Target, a gamma-glutamylcyclotransferase from Oceanidesulfovibrio: MSHHPSSNESALRVFVYGTLKHGYGNHFRLCLEYLQRIPGLVRGRVVDRPEGFPTLFVPMTDILAAGTPDMHADCRLTDTPAFQEVPAGNPADVHCPPPPAPWRYVAGEIYTFGDGTRRLRELDMLEDFIPNEPSMYCRVVLRVHTSQGTLPCWAYISPHSARFEAEHAGSP

Starting nanobody (VHH): QVQLQESGGGLVQAGGSLRLSCVASGRDISKYIYVWFRQAPGKERKFVAAIYRTIIIYAESVKGRFTISRDNAKNTVHLQMNSLKPEDTAVYYCHSVRPRSFVSYWGKGTQVTVSS

In silico complex, binder last:
């Protein structure tokens, strides 16, 4: 028996961090219909904005791809073979070294959805991301560390990670 | 604080049309997502359509029959319902959600009844 979506559609994985990981179900029925939800870690820094929203910054080298207007292609993108590399070590292991400053491990959850194209459009709306327009956040693919290895997932992050990295180089 | 008031519901024959309106008032109302939900008797509330900036989403059951639109000058969201069927009978609710936050508001609903 296949565990994949229909032949026309890939499963959509999204990494959700901070207070966002608990709020989706109250506003759209979308989050209540996920297929799986598991813990994950990324390298980054979360900064609370004055508006009360968390914002994630990540190392530029951790960004594998950026979101486009083509939702079907974006849904399939996390299945790209090159993204399936498994890094060494488990970040939760006490023997795994911390990431280099200014980065830390950021905890969140991976949501897996069926009907990925519709779900991705709905999530872009909720996260205020519009491809090719100025917005507070961008959508990128990150490798997310889990207890069983890494998964490439979409995530909504600050568009200013390069600036953050330059301004905070070496700061703990 | 956002308040939402729906209007335009009523009784209509199958094949007919209705236009629902949702008037929003309060702070930052231009920054919200606006959503129509409907609830048939004894059923859970179901998504119908949403509008935010340039993005519009429809439930599959209403595509091609319903059109959501927004008049920012009047702070009003409309749902034009054409080719109505008895299964469209429900209370229709306007709902607003601020992106990235979980601040949301519901209207009181407006009854739509489609007779066969």
């Amino acid at each position: 028996m296949s565990h994949h979506p229909s032949s026309n559609e890939s499963a959509l994985r999204v990494f959700v961090y901070g207070t966002l990981k608990h709020g989706y179900g109250n506003h759209f029925r979308l989050c209540l219909e996920y297929l799986q939800r598991i813990p994950g870690l990324v390298r980054g820094r979360v900064v609370d904005r004055p508006e009360g929203f968390p914002t994630l910054f990540v190392p530029m080298t951790d960004i594998l791809a950026a979101g486009t207007p083509d939702m079907h292609a974006d849904c399939r993108l996390t299945d790209t073979p090159a993204f399936q590399e498994v890094p060494a070590g488990n970040p939760a292991d006490v023997h795994c070294p911390p990431p280099p400053a200014p980065w830390r491990y950021v905890a969140g959850e991976i949501y897996t959805f069926g009907d990925g194209t519709r779900r991705l459009r709905e999530l872009d709306m909720l996260e205020d991301f519009i491809p090719n327009e100025p917005s507070m956040y961008c959508r990128v693919v990150l490798r997310v560390h889990t207890s069983q290895g890494t998964l490439p997932c979409w995530a909504y992050i600050s568009p200013h990670s390069a600036r953050f990295e330059a301004e905070h180089a070496g700061s703990p | 604080q956002v308040q939402l008031q729906e209007s335009g519901g009523g009784l209509v024959q199958a094949g007919g049309s209705l236009r629902l309106s949702c008037v929003a008032s309060g702070r930052d109302i231009s920054k919200y997502i606006y959503v129509w939900f409907r609830q048939a008797p004894g059923k859970e509330r179901k998504f119908v359509a949403a509008i935010y900036r340039t993005i519009i989403i429809y439930a599959e059951s209403v595509k091609g029959r319903f059109t959501i639109s927004r008049d920012n000058a009047k702070n009003t969201v409309h749902l034009q319902m054409n080719s109505l069927k008895p299964e469209d009978t429900a209370v229709y609710y306007c709902h607003s959600v601020r992106p990235r936050s979980f601040v949301s508001y519901w209207g009181k609903g407006t009854q739509v009844t489609v007779s066969s």

The site centred on a helical stretch of the target, Arg121 to Glu127, where the hydrophobic Met125 and Leu126 lay among charged residues. Loops supplied Asp128, Ile130, Glu133 and Tyr137, and a strand supplied Phe53. The starting nanobody met this surface with Ile33 of CDR1, much of CDR2, and CDR3 residues including Arg100 and Phe102. Numbering runs sequentially along each chain, with no antibody scheme.

All structures and outcomes were computed rather than measured, with each effect judged by comparing predicted interfaces. In each round, a script altered the best design so far.

Round 1 made the CDR3 replacement R100K, and predicted binding was improved. Like arginine, Lys100 formed a salt bridge with the target's Glu127, shared a backbone hydrogen bond with Leu126 and lay against Phe53 and Tyr137. It gained Met136 but gave up hydrogen bonds to Tyr17 and the Pro54 backbone, while the binder's Ser101 and Phe102 also shed contacts. The slimmer lysine may have fitted more easily between the aromatic rings, though the contacts alone did not explain the gain. R100K was carried forward.

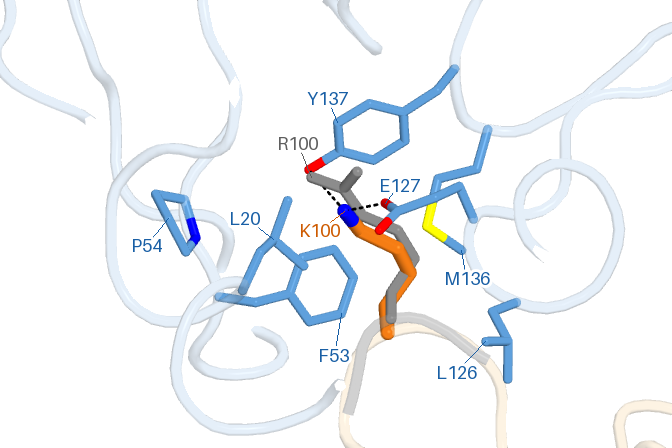
R100K beside the target's Phe53, Leu126, Glu127, Met136 and Tyr137, with the old side chain gray, the new one orange and target residues blue. Only one of the repeated predictions is pictured each time, with dashes for its possible hydrogen bonds; a bond that most other predictions lack is treated as absent in the text.

Round 2 paired H95V with P99A in CDR3, and the variant ranked far worse. His95 had only grazed the target's His27, and Pro99 had only brushed Met125, Leu126 and Asp128, yet the variant could not be placed reliably on the target. Either residue might have mattered by shaping the loop. Both replacements were dropped.

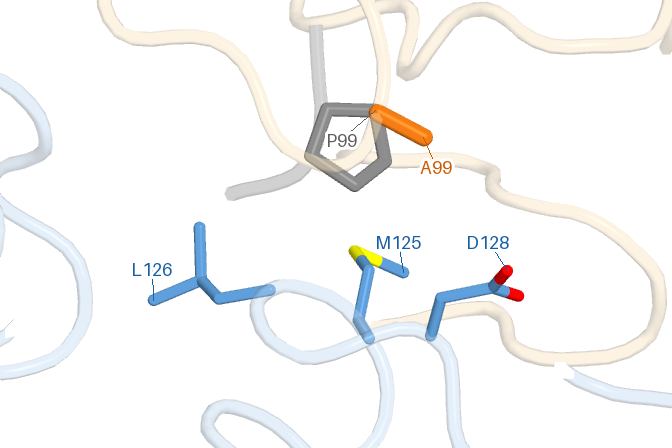
P99A near the target's Met125, Leu126 and Asp128, overlaid on the earlier design's pose.

Round 3 tried Y52L in CDR2, which was predicted to weaken binding greatly. Tyr52 had rested against the target's Met125 and Asp128 and hydrogen-bonded to the latter. Leucine offers neither a flat ring nor a hydroxyl, and no dependable binding mode emerged. Tyrosine appeared to suit this boundary between hydrophobic and acidic surface, and it stayed.

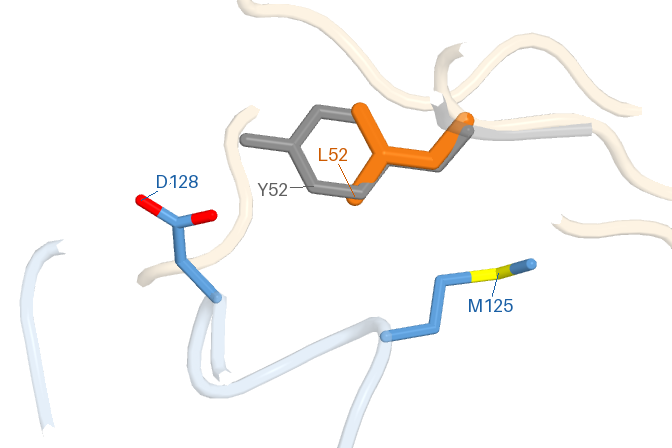
Y52L near the target's Met125 and Asp128, superimposed on the earlier design's pose.

In round 4, P99L was predicted to be very harmful. The binder's Pro99 had made only glancing contact, but without it the model could not settle on a placement. Proline restricts the backbone, so it may have held the neighbouring Lys100 in position; leucine may also have been too bulky. Pro99 was retained.

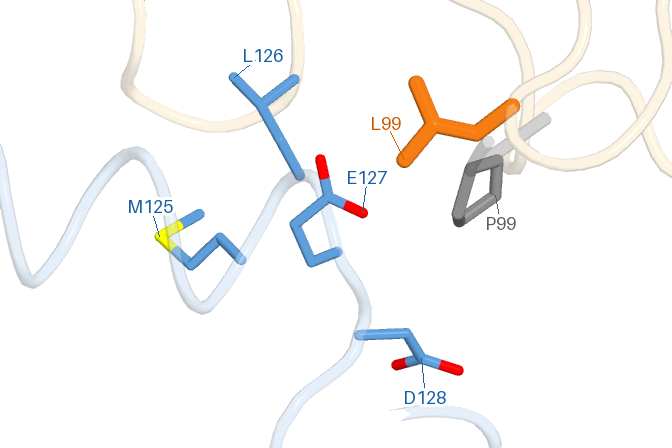
P99L beside the target's Met125, Leu126, Glu127 and Asp128.

Round 5 combined K100R with F102N, and predicted binding was weaker. Lys100 had been paired with the target's Glu127, and Phe102 had leaned on His27; the variant's position was uncertain. Round 1 suggested that restoring arginine accounted for some of the loss, so the cost of trading a ring for a small polar amide remained unclear. Neither replacement was kept.

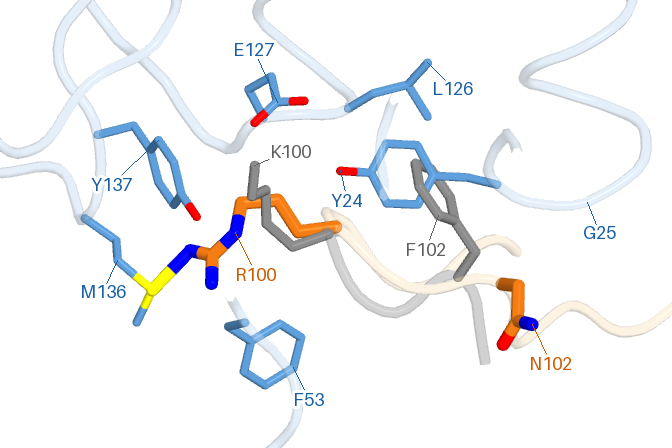
K100R and F102N among the target's Tyr24, Phe53, Leu126, Glu127 and Tyr137.

H95K, in round 6, ranked far worse. His95 had been at the fringe of the target's His27, and the lysine variant found no reliable arrangement. So faint a contact could not explain the result, although a long, charged side chain might have disturbed the base of CDR3. Histidine stayed.

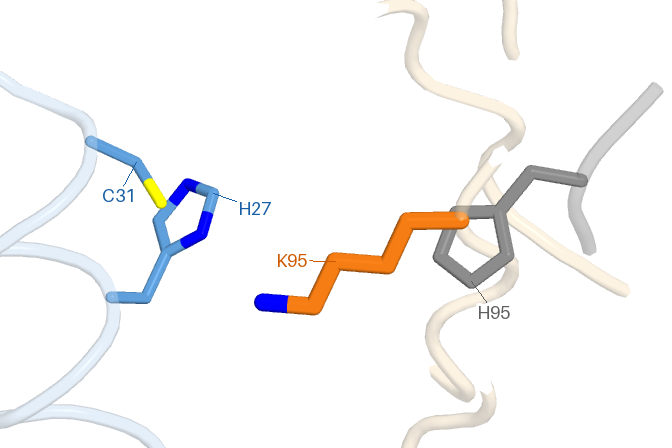
H95K near the target's His27 and Cys31.

Round 7 introduced I33Y in CDR1 and V97K in CDR3, and predicted binding was sharply reduced. Ile33 had covered the target's Met125 and Leu126, while Val97 had touched Phe28. The variant had no trustworthy placement. A larger ring could have crowded the helix, or a charge could have been unwelcome beside phenylalanine, but the round could not separate these possibilities. Both were discarded.

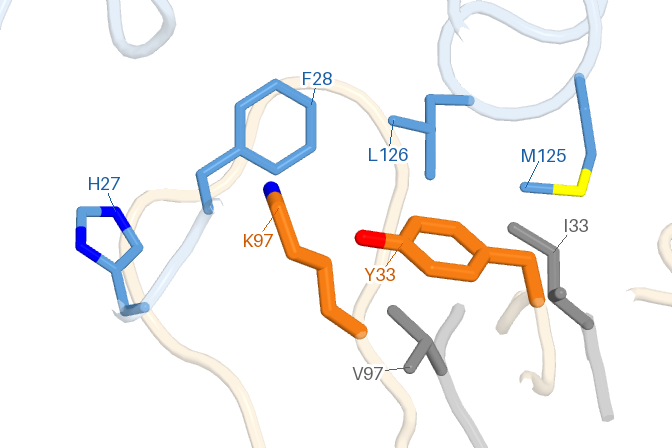
I33Y and V97K with the target's His27, Phe28, Met125 and Leu126.

Round 8 tested A50F in CDR2, which was predicted to be strongly harmful. The methyl group of Ala50 had sat against the target's Met125, and with phenylalanine there the model gave no convincing complex. Both side chains are hydrophobic, so size was the likely problem: the binder's Ile33, Tyr52, Ile55 and Ile57 already surrounded that methionine. Alanine remained.

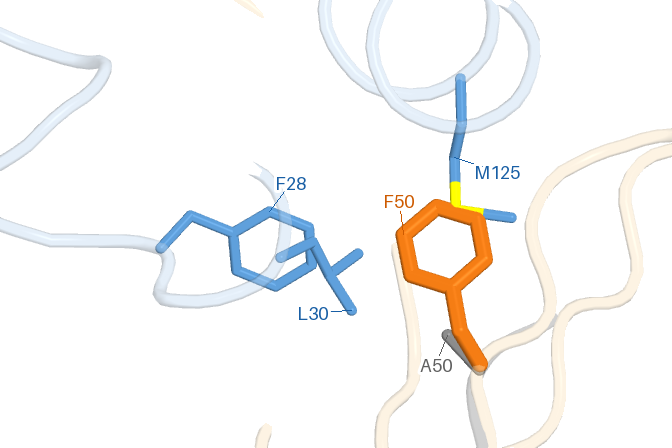
A50F near the target's Phe28, Leu30 and Met125, overlaid on the earlier design's pose.

Round 9 brought I57A and Y58Q into CDR2, and the pair ranked worse. Ile57 had spanned the target's Arg121, Glu122 and Met125, whereas alanine reached only Glu122. Tyr58 had made no consistent contact, and glutamine merely skimmed Arg118. The nanobody shifted, its Phe37 meeting the target's Cys31, its Phe47 meeting Arg118, and its Lys46 forming a salt bridge with Glu33. Meanwhile, the binder's Arg53 lost a hydrogen bond to the Pro134 backbone and Ile55 left Asp124. The new contacts apparently did not repay a looser hold on the helix, and the pair was dropped.

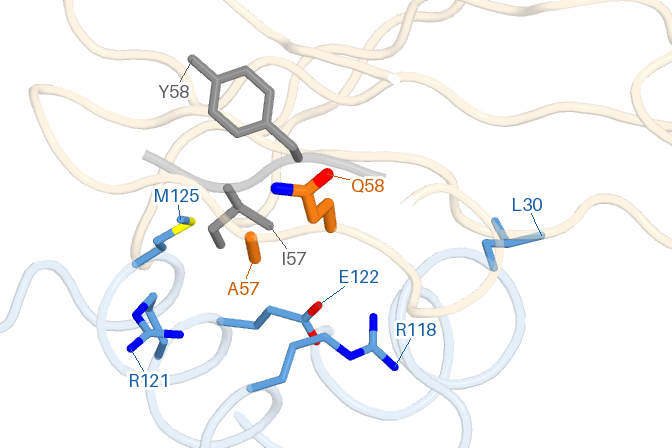
I57A and Y58Q beside the target's Arg118, Arg121, Glu122 and Met125.

Round 10 made R53H and T54S, also in CDR2, and predicted binding was stronger. Arg53 had formed salt bridges with the target's Asp128 and Glu133, hydrogen-bonded to the Pro134 backbone and touched Ile130. Histidine kept only Ile130, which Ser54, like threonine before it, just brushed. The binder's Tyr52 took up contact with Ile130 as Ile55 left it, and Phe102 reached the target's Lys21. Exposed salt bridges often contribute little because water competes for the charges, which may be why these were dispensable. Neither replacement could be credited alone, and both were carried forward.

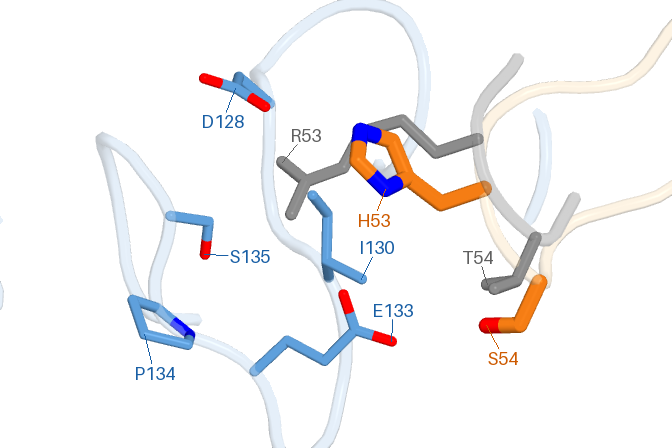
R53H and T54S beside the target's Asp128, Ile130, Glu133 and Pro134.

In round 11, H53I with F102V was predicted to weaken binding severely. His53 had lain against the target's Ile130, and Phe102 against Lys21, Tyr24 and Leu126. With both rings exchanged for branched aliphatic side chains, the binding mode became uncertain. Valine may have lacked the reach of phenylalanine, but isoleucine could equally have been responsible. The best design so far was unchanged.

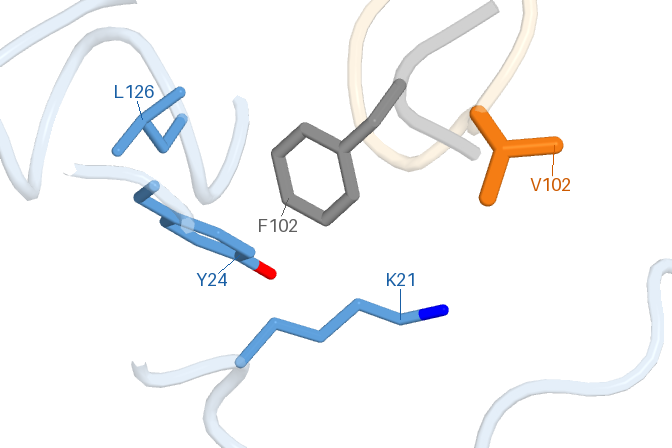
F102V near the target's Lys21, Tyr24 and Leu126, superimposed on the earlier design's pose.

Round 12 joined Y52F to S54Y, and the result ranked far worse. Tyr52 had contacted the target's Met125, Asp128 and Ile130, with Ser54 at the edge of Ile130; the variant could not be positioned reliably. Phenylalanine kept the ring but lacked the hydroxyl that had bonded to Asp128. That echoed round 3, although the added bulk at binder position 54 was another possible cause. Both replacements were set aside.

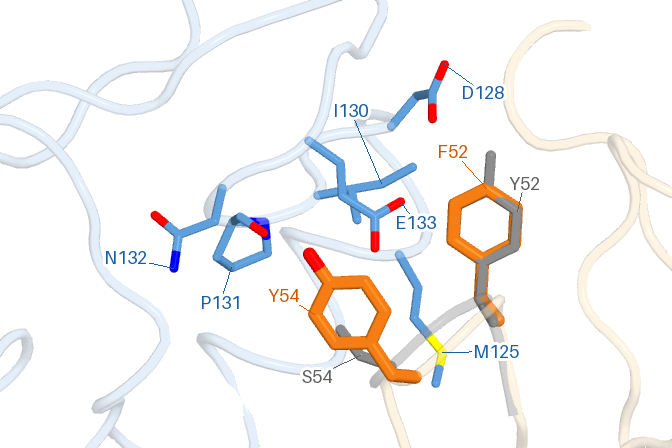
Y52F and S54Y near the target's Met125, Asp128, Ile130 and Glu133, overlaid on the earlier design's pose.

Round 13 combined I55L with F102Y, which together were predicted to be helpful. Leu55 kept isoleucine's contacts with the target's Asp124 and Met125 but let go of Arg121. Tyr102 stayed against Leu126, left Lys21 and Tyr24, and gained a hydrogen bond to Glu127, which was already paired with the binder's Lys100. Adding a donor while preserving the ring was a plausible source of the gain, though leucine's different branching may have contributed. Both entered the best design so far.

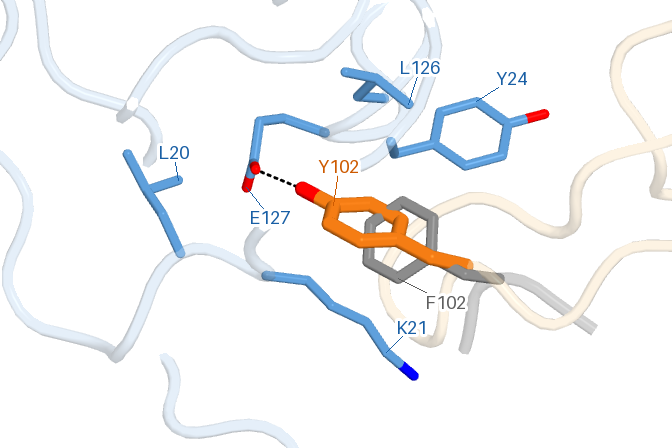
F102Y among the target's Lys21, Tyr24, Leu126 and Glu127.

Round 14 tried S54Y with P99A, and predicted binding was much weaker. In the best design so far, Ser54 had hydrogen-bonded to the target's Glu133. Tyrosine lost that bond and lay against Pro69, Ile130 and Pro131. Ala99 settled against Asp128, and Lys100 picked up Met136. The extra packing did not bring a better prediction, perhaps because the lost bond or a more flexible CDR3 outweighed it. Neither replacement had been tested alone, and neither was kept.

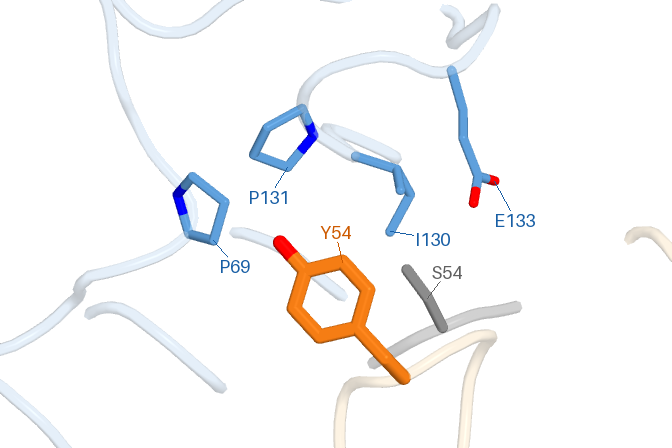
S54Y beside the target's Pro69, Ile130, Pro131 and Glu133.

In round 15, L55K ranked far worse. Leu55 had nestled against the target's Asp124 and Met125, and the lysine variant lacked a dependable placement. Although an acidic partner was close by, the position seemed to need a branched hydrophobic group against the methionine more than a positive charge. Leucine stayed.

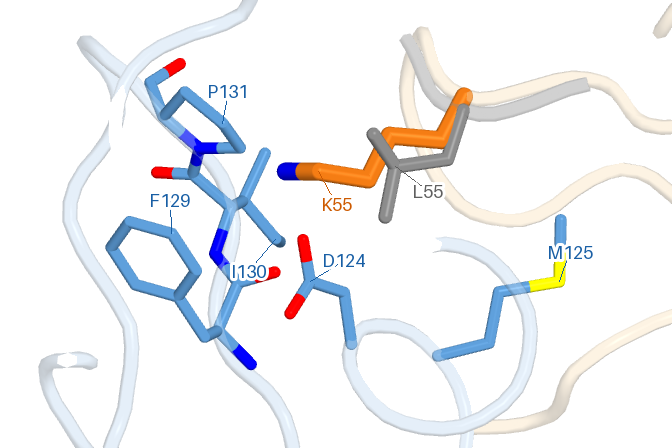
L55K near the target's Asp124, Met125 and Ile130, superimposed on the earlier design's pose.

Round 16 paired S54T with Y102L, and predicted binding was reduced. Thr54 only skirted the target's Ile130 and Glu133, without serine's hydrogen bond. Leu102 left Leu126 and Glu127 for Lys21, Gly23, Tyr24 and His27, making a backbone hydrogen bond to His27. Losing the bonds to both glutamates probably outweighed these contacts, though each replacement's share was unknown. Both were dropped.

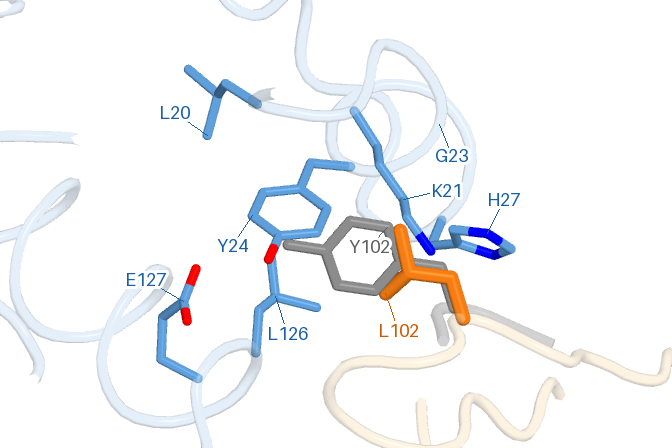
Y102L among the target's Lys21, Tyr24, His27, Leu126 and Glu127.

The best design overall came from round 13 and carried R53H, T54S, I55L, R100K and F102Y. It ranked far better than the starting nanobody, although its predicted interface was only moderately confident.

Final sequence: QVQLQESGGGLVQAGGSLRLSCVASGRDISKYIYVWFRQAPGKERKFVAAIYHSLIIYAESVKGRFTISRDNAKNTVHLQMNSLKPEDTAVYYCHSVRPKSYVSYWGKGTQVTVSS

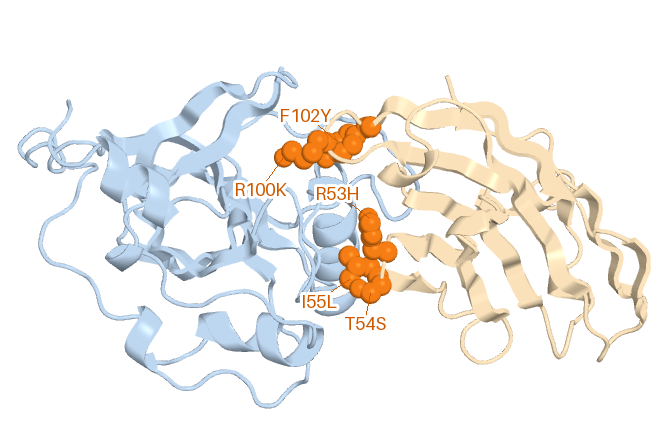
The whole final complex, with the target pale blue, the binder pale orange and side chains that differ from the start shown as orange spheres.

For this target, the predictions favored a close hydrophobic fit around Met125 and Leu126, bordered by polar contacts to acidic residues. The binder's Ile33, a small Ala50, Leu55 and Ile57 enclosed the methionine, while Ile33 and the framework's Phe47 met the target's Phe28. Tyrosines at binder positions 52 and 102 each combined packing with a hydrogen bond, to Asp128 and Glu127 respectively. Lysine was preferred to arginine at position 100, where it lay against the target's Phe53 and Tyr137 and paired with Glu127. Along the target's adjoining loop, the favored combination was His53 against Ile130 and a small Ser54 bonded to Glu133.

The predictions argued against bulk at binder position 50, lysine at 55, leucine at 52, and replacing His95 or Pro99, despite their faint contacts. Less certainly, because they came only in pairs, they disfavored tyrosine at 33 or 54, lysine at 97, alanine at 57 and loss of the ring at 102. Extra contacts or salt bridges were not enough in themselves to improve predicted binding.